# Mutating an antibody against a bacterial DUF2969 protein

The site on this bacterial DUF2969 domain-containing protein posed a mixed chemical problem. Hydrophobic side chains on its helix and strands lay close to acidic ones, so a binder had to cover greasy surface without stranding charges away from water or a polar partner.

Target sequence: MSKKNKDIEVRVEEEKAQYNGANVLMNKLFIGKKEIGRVIPQNDKKFIIEIDGKQEGTAKNLDEAFETIIRQWNLSE

Starting antibody Fv: VH: QVQLQESGAGLVKPSETLSLTCGVAGGFNAIDKWSWIRQPPGKGLEWIGEISSFGYARYNPSLKSRVTISVDTSKSQFSLKLSSVTAADTAVYYCARLILLNLRPYVLDYWGQGTLVTVSS VL: DIQMTQSPSILSASVGDRVTITCRASQSISSSLAWYQQKPGKAPTLVIYDASILASGVPSRFSGTESGTEFTLTISSLQPDDFATYYCQQRNSYTSTFGQGTKLEIK

A model of the two together, with the target as the first chain:
């Protein structure tokens, strides 16, 4: 396995938005200018994960949702 | 860069609550996480738990019934409370930052200098 | 419930030696393993992350490898600055666990 010395950072942007008629605080993850995924809260224990405009599943909390998006990004590289 | 500093009482009586705060200087990135680790004198490191910048905590199962970790992003601080302490809780307590280095699994990159908390009557 | 068994507990060595420290996981943890160095009276510092990737500023004499559930930290030519205690740490979706530590001391 080759080692890579790259400074790759994930940036999180919060955005107030409407999802199915409800106001939610959406979180979008970026690498540079590319949005790599977003998280839409439904309630305290359900968070929708969207990648490339498609629902890719749900998570129990924001932490799990972010880790899922990052893991998916790593697999697609 | 990022600097972390533990603060709180260094002496706690048995059965009372140990309470520490970690101040963070140099940035409080939303994706980063924040951890408490302790080390009894002359012994190894023990993970206490961690909290995301959004307030989601995970705890060492052996401590879970007694531990609460909290975060206040507006003050760039996170905290530890450990209830019902005994002499076995005497340790150096460290706060530390969890970071995704190059999108690899989280690791602890910056640590506070540590603060000794003694549990004694 | 993952246990990390670190060996040896104490390792005596001389400057210039090649040394190896091992951590064994009680079950598979993929590459979510880090190594930390701790000098007396100081906080730990990161040496290796993701089992094999060298942290910034760490000398190239340090390396990490993985085989199954065994992880190794190797110092190819021991320097005076390397005498310290070393810890492995795993982190999964639920918990994190440190190994018991290996004290690397001068022979």
């Amino acid at each position: 396995m080759s080692k890579k010395n790259k400074d790759i950072e994930v940036r999180v942007e919060e955005e107030k938005a409407q999802y199915n008629g409800a106001n939610v605080l959406m979180n979008k993850l970026f690498i540079g200018k590319k949005e790599i995924g977003r998280v839409i809260p439904q309630n305290d224990k359900k968070f929708i994960i969207e990648i490339d405009g498609k629902q890719e599943g749900t998570a129990k909390n924001l932490d799990e949702a972010f880790e899922t998006i990052i893991r998916q990004w790593n697999l697609s590289e | 860069q990022v600097q972390l500093q533990e603060s709180g009482a260094g002496l706690v009586k048995p059965s009372e609550t140990l309470s520490l705060t970690c101040g963070v200087a140099g940035g409080f990135n939303a994706i980063d996480k924040w951890s408490w680790i302790r080390q009894p004198p002359g012994k190894g490191l023990e993970w206490i738990g961690e909290i995301s910048s959004f307030g989601y905590a995970r705890y060492n199962p052996s401590l879970k019934s007694r531990v609460t970790i909290s975060v206040d992003t507006s003050k760039s601080q996170f905290s530890l409370k450990l209830s019902s302490v005994t002499a076995a809780d005497t340790a150096v307590y460290y706060c530390a930052r969890l970071i995704l280095l190059n999108l690899r699994p989280y690791v602890l990159d910056y640590w506070g200098q540590g603060t000794l908390v003694t549990v004694s009557s | 419930d993952i246990q990390m068994t670190q060996s040896p507990s104490i390792l005596s060595a001389s400057v210039g030696d090649r040394v190896t420290i091992t951590c064994r996981a009680s079950q598979s943890i993929s590459s979510s393993l880090a190594w930390y160095q701790q000098k007396p009276g100081k906080a730990p510092t990161l040496v290796i992350y993701d089992a094999s990737i060298l942290a910034s500023g760490v000398p190239s004499r340090f390396s990490g490898t993985e085989s199954g559930t065994e992880f190794t930290l190797t110092i190819s030519s021991l320097q005076p600055d390397d005498f310290a205690t070393y810890y492995c740490q795993q982190r999964n979706s639920y918990t994190s666990t440190f190994g018991q530590g290996t004290k690397l001391e001068i022979k």

All structures and changes in binding described here were computed from predicted interfaces, and none was measured. Numbering is sequential along each chain, and antibody residues are marked heavy or light.

In the starting model, heavy Ile31, Phe54 and Leu103 covered hydrophobic target residues, while heavy Lys33, heavy Arg58 and light Arg91 paired with acidic ones. Each variant was made from the best design so far, called the current lead.

1. Mutating heavy phenylalanine 54 to leucine and heavy arginine 58 to glutamate made the modelled interaction weaker. The ring had rested on target Leu62 and Phe66, and the arginine had formed salt bridges with target Asp63 and Glu67. The variant could not be placed reliably, so repulsion between the new glutamate and those acids is only an inference.

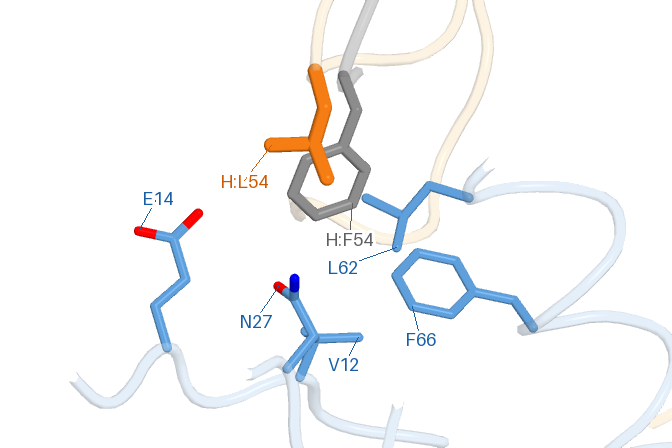
Heavy phenylalanine 54 to leucine, with the old side chain gray, the new one orange, and target residues including Leu62 and Phe66 blue. Dashes in these pictures mark polar contacts in a single prediction; the text follows the consensus of the predictions, so the two can differ.

2. Heavy tyrosine 56 to histidine, with light arginine 91 to tryptophan, ranked far worse. The tyrosine had lain against target Asn61, Leu62 and Asp63, and the arginine had paired with target Glu67. No dependable structure emerged, but a neutral indole cannot replace a salt bridge.

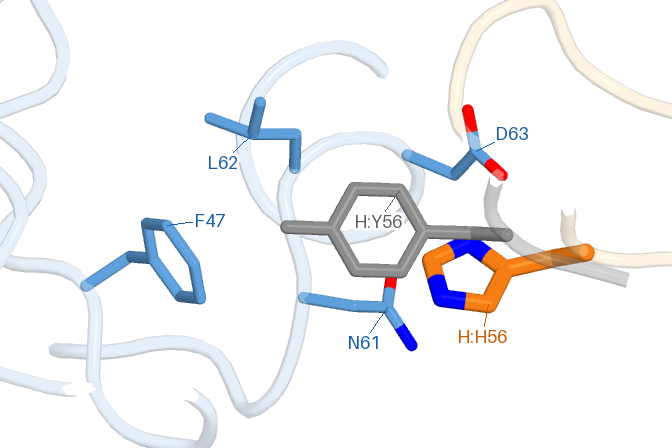
Heavy tyrosine 56 to histidine, near target Asn61, Leu62 and Asp63.

3. Heavy tyrosine 56 to lysine and light arginine 91 to tyrosine were together predicted to be very damaging. The new contacts were unresolved. A positive charge added near target Asp63 apparently could not make up for losing both the ring's packing and the bridge to target Glu67.

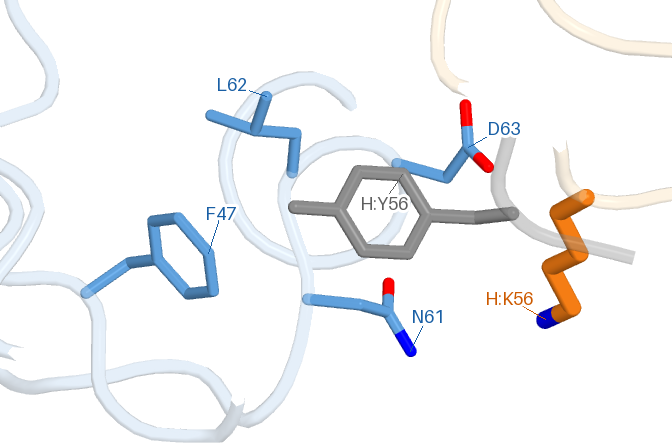
Heavy tyrosine 56 to lysine, beside target Asn61, Leu62 and Asp63.

4. Changing heavy leucine 103 to asparagine and light serine 52 to aspartate was expected to reduce affinity. The leucine had nestled against target Ile8, Val10 and Ile31, whereas the serine had no consistent partner. Although the variant's placement was uncertain, a polar amide plausibly suited that hydrophobic patch poorly.

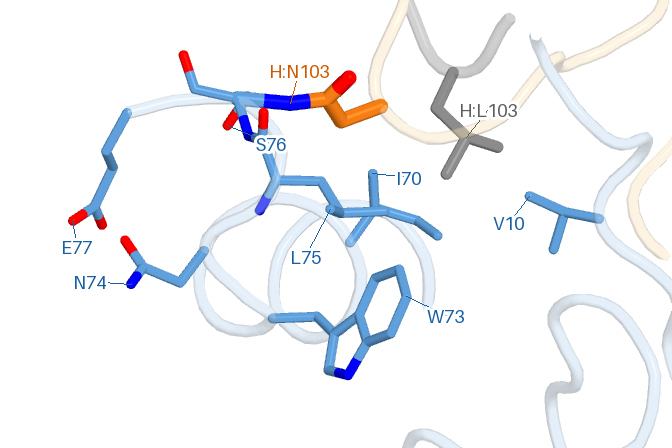
Heavy leucine 103 to asparagine, with target Val10, Ile70, Trp73 and Asn74.

5. With heavy isoleucine 31 to tyrosine and heavy tyrosine 56 to tryptophan, the modelled interaction became much weaker. The isoleucine had fitted against target Val12, Phe66 and Ile70. Both replacements were bulkier, suggesting crowding, though there was no trustworthy geometry to confirm it.

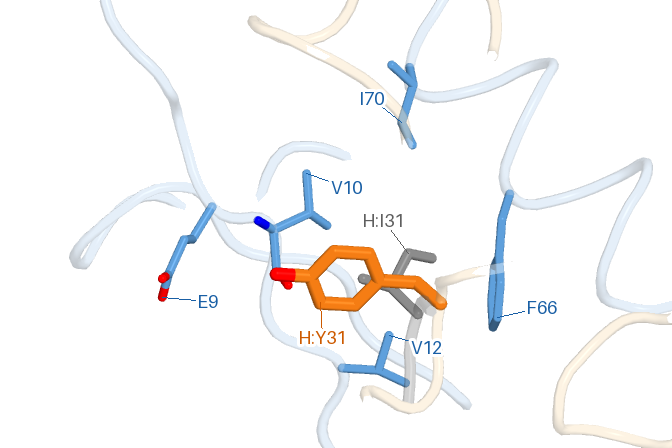
Heavy isoleucine 31 to tyrosine, near target Val12, Phe66 and Ile70.

6. A variant combining heavy phenylalanine 54 to leucine, heavy tyrosine 56 to lysine and light leucine 54 to glutamine ranked far worse. Both rings had covered target Leu62, while the light-chain leucine only grazed target Asn5. Lost aromatic packing was a likely cost, but the new arrangement remained unclear.

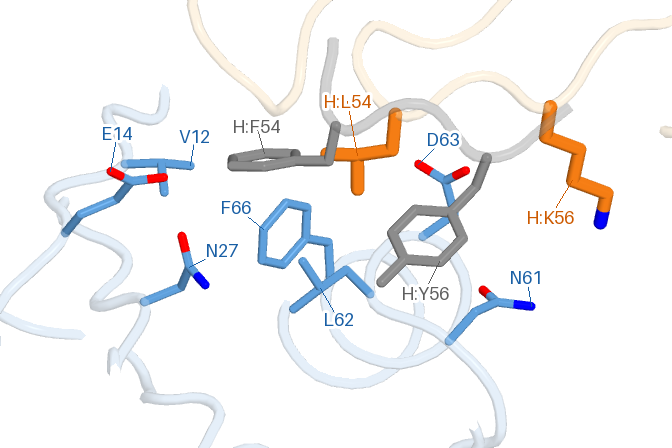
Heavy phenylalanine 54 to leucine and tyrosine 56 to lysine, around target Leu62, Asp63 and Phe66.

7. Heavy isoleucine 31 to serine plus light arginine 91 to lysine was expected to reduce affinity sharply. Serine offered little hydrophobic surface to target Val12, Phe66 and Ile70. Lysine kept the charge suited to target Glu67 but had a different reach. Without a reliable complex, either could have been responsible.

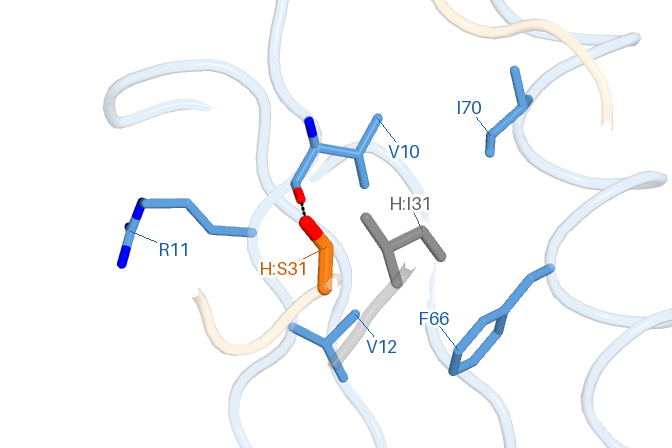
Heavy isoleucine 31 to serine, with target Val12, Phe66 and Ile70.

8. Heavy tyrosine 56 to lysine, heavy arginine 58 to methionine and light leucine 54 to phenylalanine were jointly predicted to be damaging. Methionine could not reproduce the arginine's ionic pairing with target Asp63 and Glu67. The model left open whether the lysine took over any of that role.

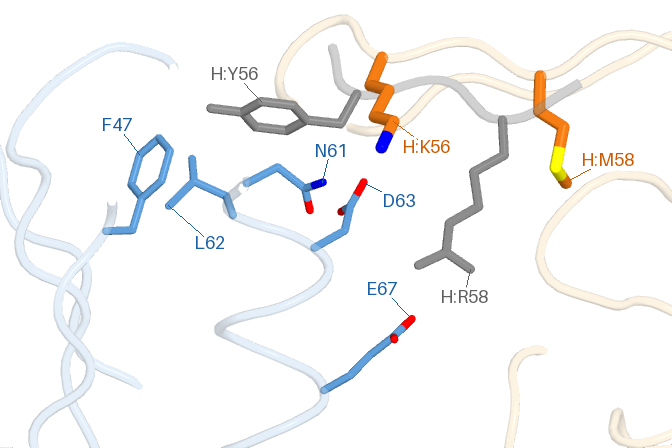
Heavy tyrosine 56 to lysine and arginine 58 to methionine, near target Asp63 and Glu67.

9. Mutating heavy phenylalanine 54 to valine, heavy leucine 103 to isoleucine and light leucine 54 to arginine greatly weakened the modelled interaction. No clear binding mode was found. Both heavy positions stayed hydrophobic, so size and branching may have mattered against target Phe66 and Val10, although the added arginine could also have contributed.

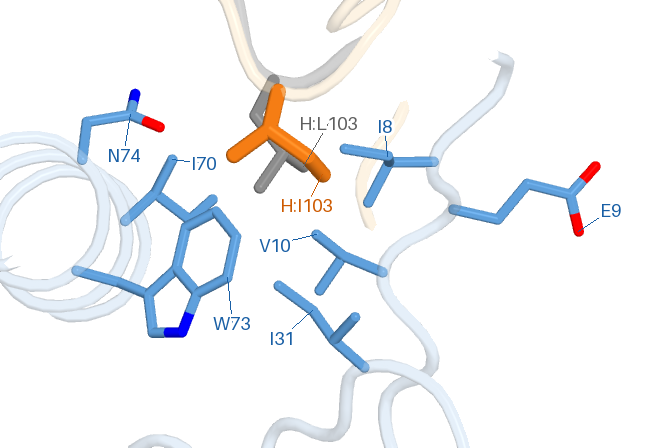
Heavy leucine 103 to isoleucine, among target Ile8, Val10, Ile31 and Trp73.

10. Heavy phenylalanine 54 to tyrosine with heavy leucine 100 to arginine ranked better and became the current lead. Tyrosine kept the packing against target Leu62 and Phe66 and added a hydrogen bond to target Asn27. Where leucine had only brushed target Ile8 and Ile70, arginine lay along Ile70 and formed a salt bridge with target Glu67. Each mutation thus combined packing with a polar contact, which may explain the gain. Heavy Leu103 also reached target Trp73, while heavy Tyr56 left target Leu62, and heavy Arg58 and Tyr106 lost their hold on target Glu67.

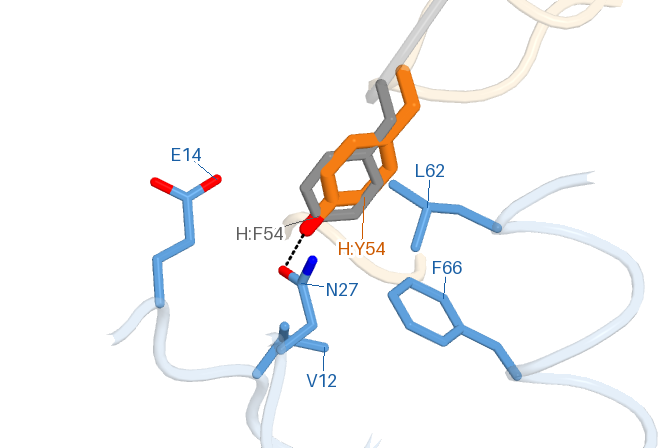
Heavy phenylalanine 54 to tyrosine, with target Asn27, Leu62 and Phe66.

11. The heavy mutations alanine 30 to glycine, serine 53 to asparagine and arginine 58 to asparagine were predicted to be advantageous together and were carried forward. Glycine only skimmed target Val12, where alanine had packed. Heavy positions 53 and 58 had no stable contact on either side of this comparison, and heavy Lys33 lost its bridge to target Asp63. These contacts did not explain the improvement.

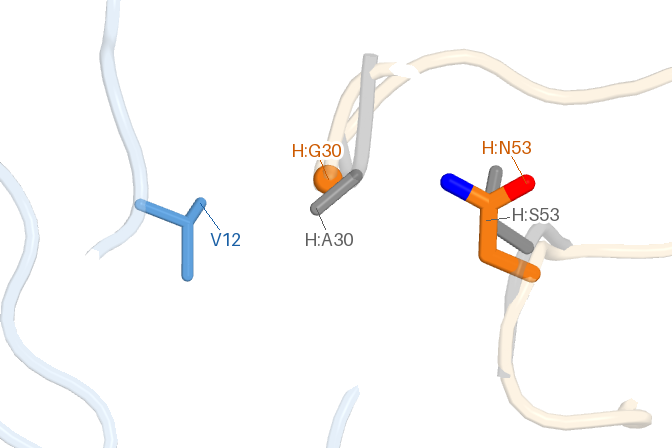
Heavy alanine 30 to glycine and serine 53 to asparagine, with target Val12.

12. Heavy asparagine 102 to serine and heavy leucine 103 to lysine made the modelled interaction much weaker. The antibody shifted, and serine hydrogen-bonded with target Asp7 and Asn74 as well as Ile8, the asparagine's partner. Heavy Asn29 also gained bonds to the target backbone. Lysine, however, sat against target Asp7, abandoning the leucine's patch of target Ile8, Val10 and Trp73. The extra hydrogen bonds apparently did not repay that lost packing.

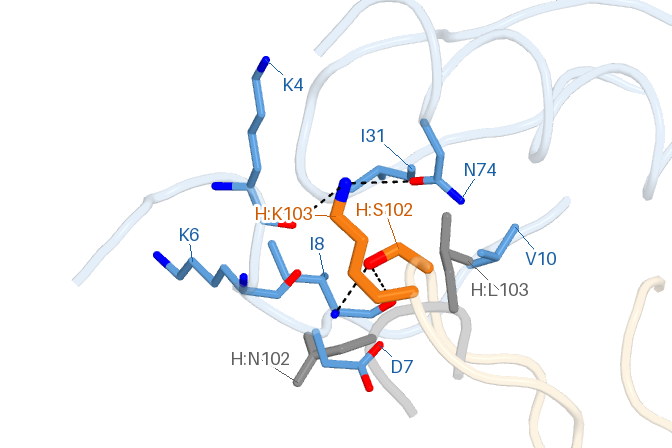
Heavy asparagine 102 to serine and leucine 103 to lysine, with the old antibody laid onto the new pose near target Asp7, Ile8, Val10 and Asn74.

13. Heavy isoleucine 31 to methionine, alongside heavy tyrosine 56 to phenylalanine, ranked far worse. Methionine added target Val12 and Phe66 to the existing Val10 contact, and phenylalanine added target Leu62 to Asn61 and Asp63. This wider contact did not account for the decline. Possible costs were ordering a flexible methionine and removing a hydroxyl beside an acid.

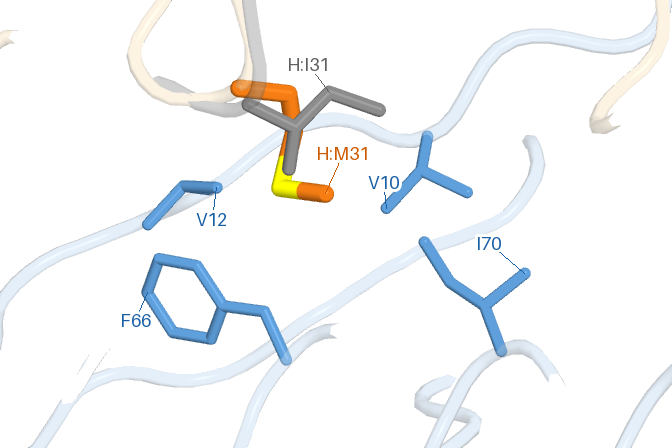
Heavy isoleucine 31 to methionine, beside target Val10, Val12 and Phe66.

14. Heavy tyrosine 54 to phenylalanine, heavy tyrosine 106 to tryptophan and light serine 32 to asparagine were expected to reduce affinity greatly. Phenylalanine still covered target Leu62 and Phe66, and the light position still had no regular partner. Tryptophan pressed against target Glu67, which tyrosine had scarcely reached. Shielding that acid from water may have been costly, but the contacts, which grew elsewhere, offered no clear cause.

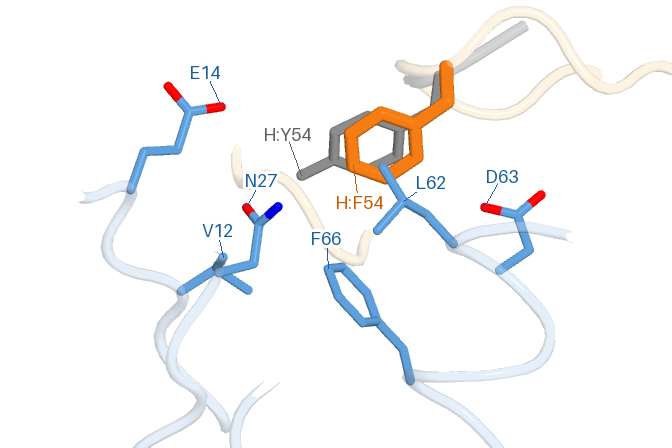
Heavy tyrosine 54 to phenylalanine, near target Asn27, Leu62 and Phe66.

15. Changing heavy tyrosine 56 to arginine and heavy asparagine 102 to arginine was predicted to be highly damaging. Heavy Arg56 lay against target Asn61 and Asp63 without forming a salt bridge. Heavy position 102 lost its hydrogen bond to the target Ile8 backbone, and heavy Leu103 slipped off target Val10. Disturbing this loop may have outweighed a new bond from heavy Asn29 to the target backbone.

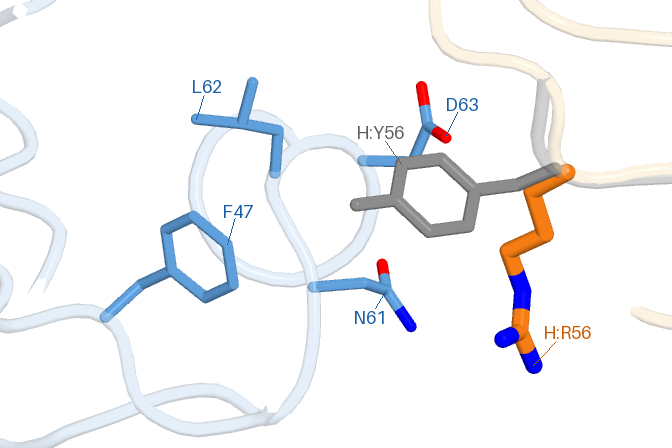
Heavy tyrosine 56 to arginine, with target Asn61, Leu62 and Asp63.

16. Heavy aspartate 32 to proline with heavy tyrosine 56 to threonine was expected to enhance affinity, and this variant became the current lead. Threonine gave up target Asn61 but kept touching target Asp63 and now hydrogen-bonded to it. Proline, like aspartate, made no lasting contact. Nearby, however, heavy Gly30 gained a backbone-to-backbone hydrogen bond with target Val10, and heavy Ile31 gained packing against target Val12 and Phe66. Proline may have helped shape this loop, though its effect was not isolated.

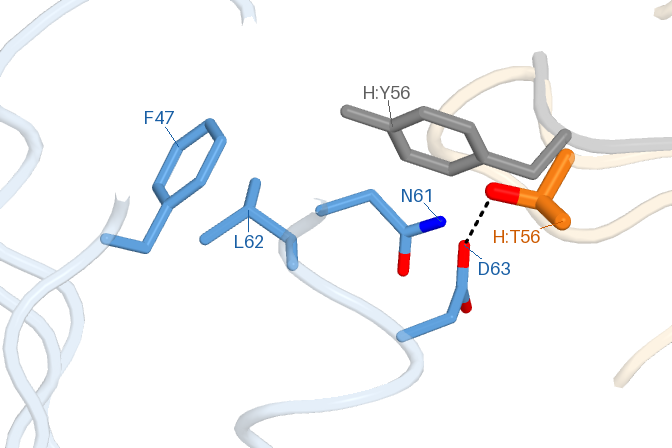
Heavy tyrosine 56 to threonine, near target Asn61, Leu62 and Asp63.

17. Heavy threonine 56 to tyrosine plus heavy tyrosine 106 to leucine ranked worse. The restored ring regained target Asn61 but lacked the hydrogen bond to target Asp63, while heavy position 106 remained at the fringe of target Glu67. This supported a role for the threonine's bond, although the leucine might have shared the blame.

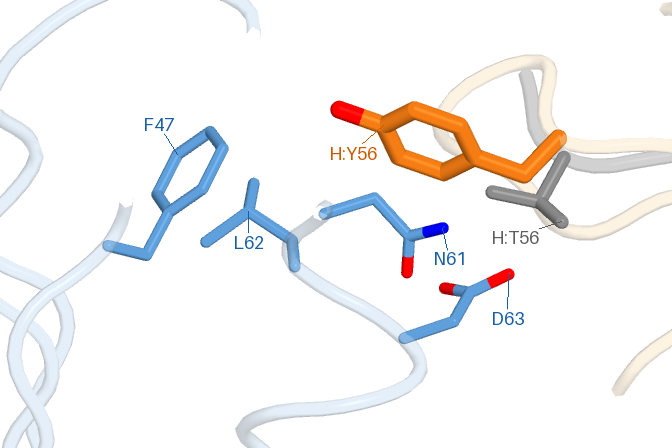
Heavy threonine 56 to tyrosine, beside target Asn61, Leu62 and Asp63.

Variant 16 was the best overall, ranking far better than the start, with a confidently predicted interface. Its mutations were all in the heavy chain: alanine 30 to glycine, aspartate 32 to proline, serine 53 to asparagine, phenylalanine 54 to tyrosine, tyrosine 56 to threonine, arginine 58 to asparagine and leucine 100 to arginine.

Final sequence: VH: QVQLQESGAGLVKPSETLSLTCGVAGGFNGIPKWSWIRQPPGKGLEWIGEISNYGTANYNPSLKSRVTISVDTSKSQFSLKLSSVTAADTAVYYCARLIRLNLRPYVLDYWGQGTLVTVSS VL: DIQMTQSPSILSASVGDRVTITCRASQSISSSLAWYQQKPGKAPTLVIYDASILASGVPSRFSGTESGTEFTLTISSLQPDDFATYYCQQRNSYTSTFGQGTKLEIK

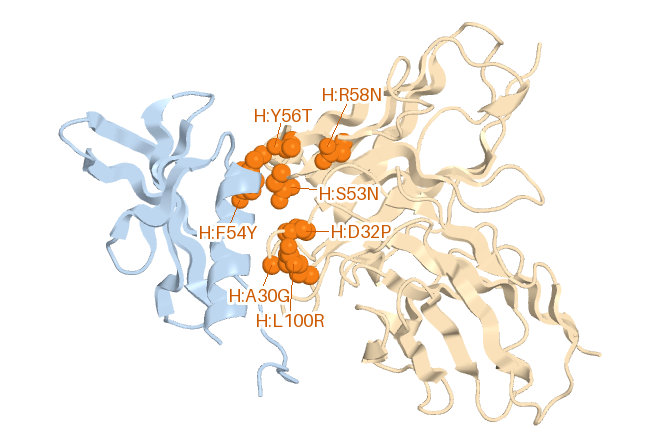
The final complex, with the target pale blue, the antibody pale orange and side chains that differ from the start as orange spheres.

Because mutations always came in groups, preferences at single positions remain inferences. On the hydrophobic surface, the predictions favored aliphatic heavy Ile31 against target Val10, Val12, Leu29 and Phe66, aromatic heavy Tyr54 over target Leu62 and Phe66, and heavy Leu103 against target Ile8, Val10 and Trp73. At the acids, they favored the small hydroxyl side chains of heavy Ser52 and Thr56 for target Asp63, and the long, positive heavy Arg100 for target Glu67. Heavy Gly30 and Asn102 supplied hydrogen bonds to the target backbone.

The predictions disfavored combinations that replaced heavy Ile31, heavy Asn102 or light Arg91, removed the ring at heavy 54, or put a polar side chain at heavy 103. Extra contacts or positive charge alone did not ensure stronger predicted binding.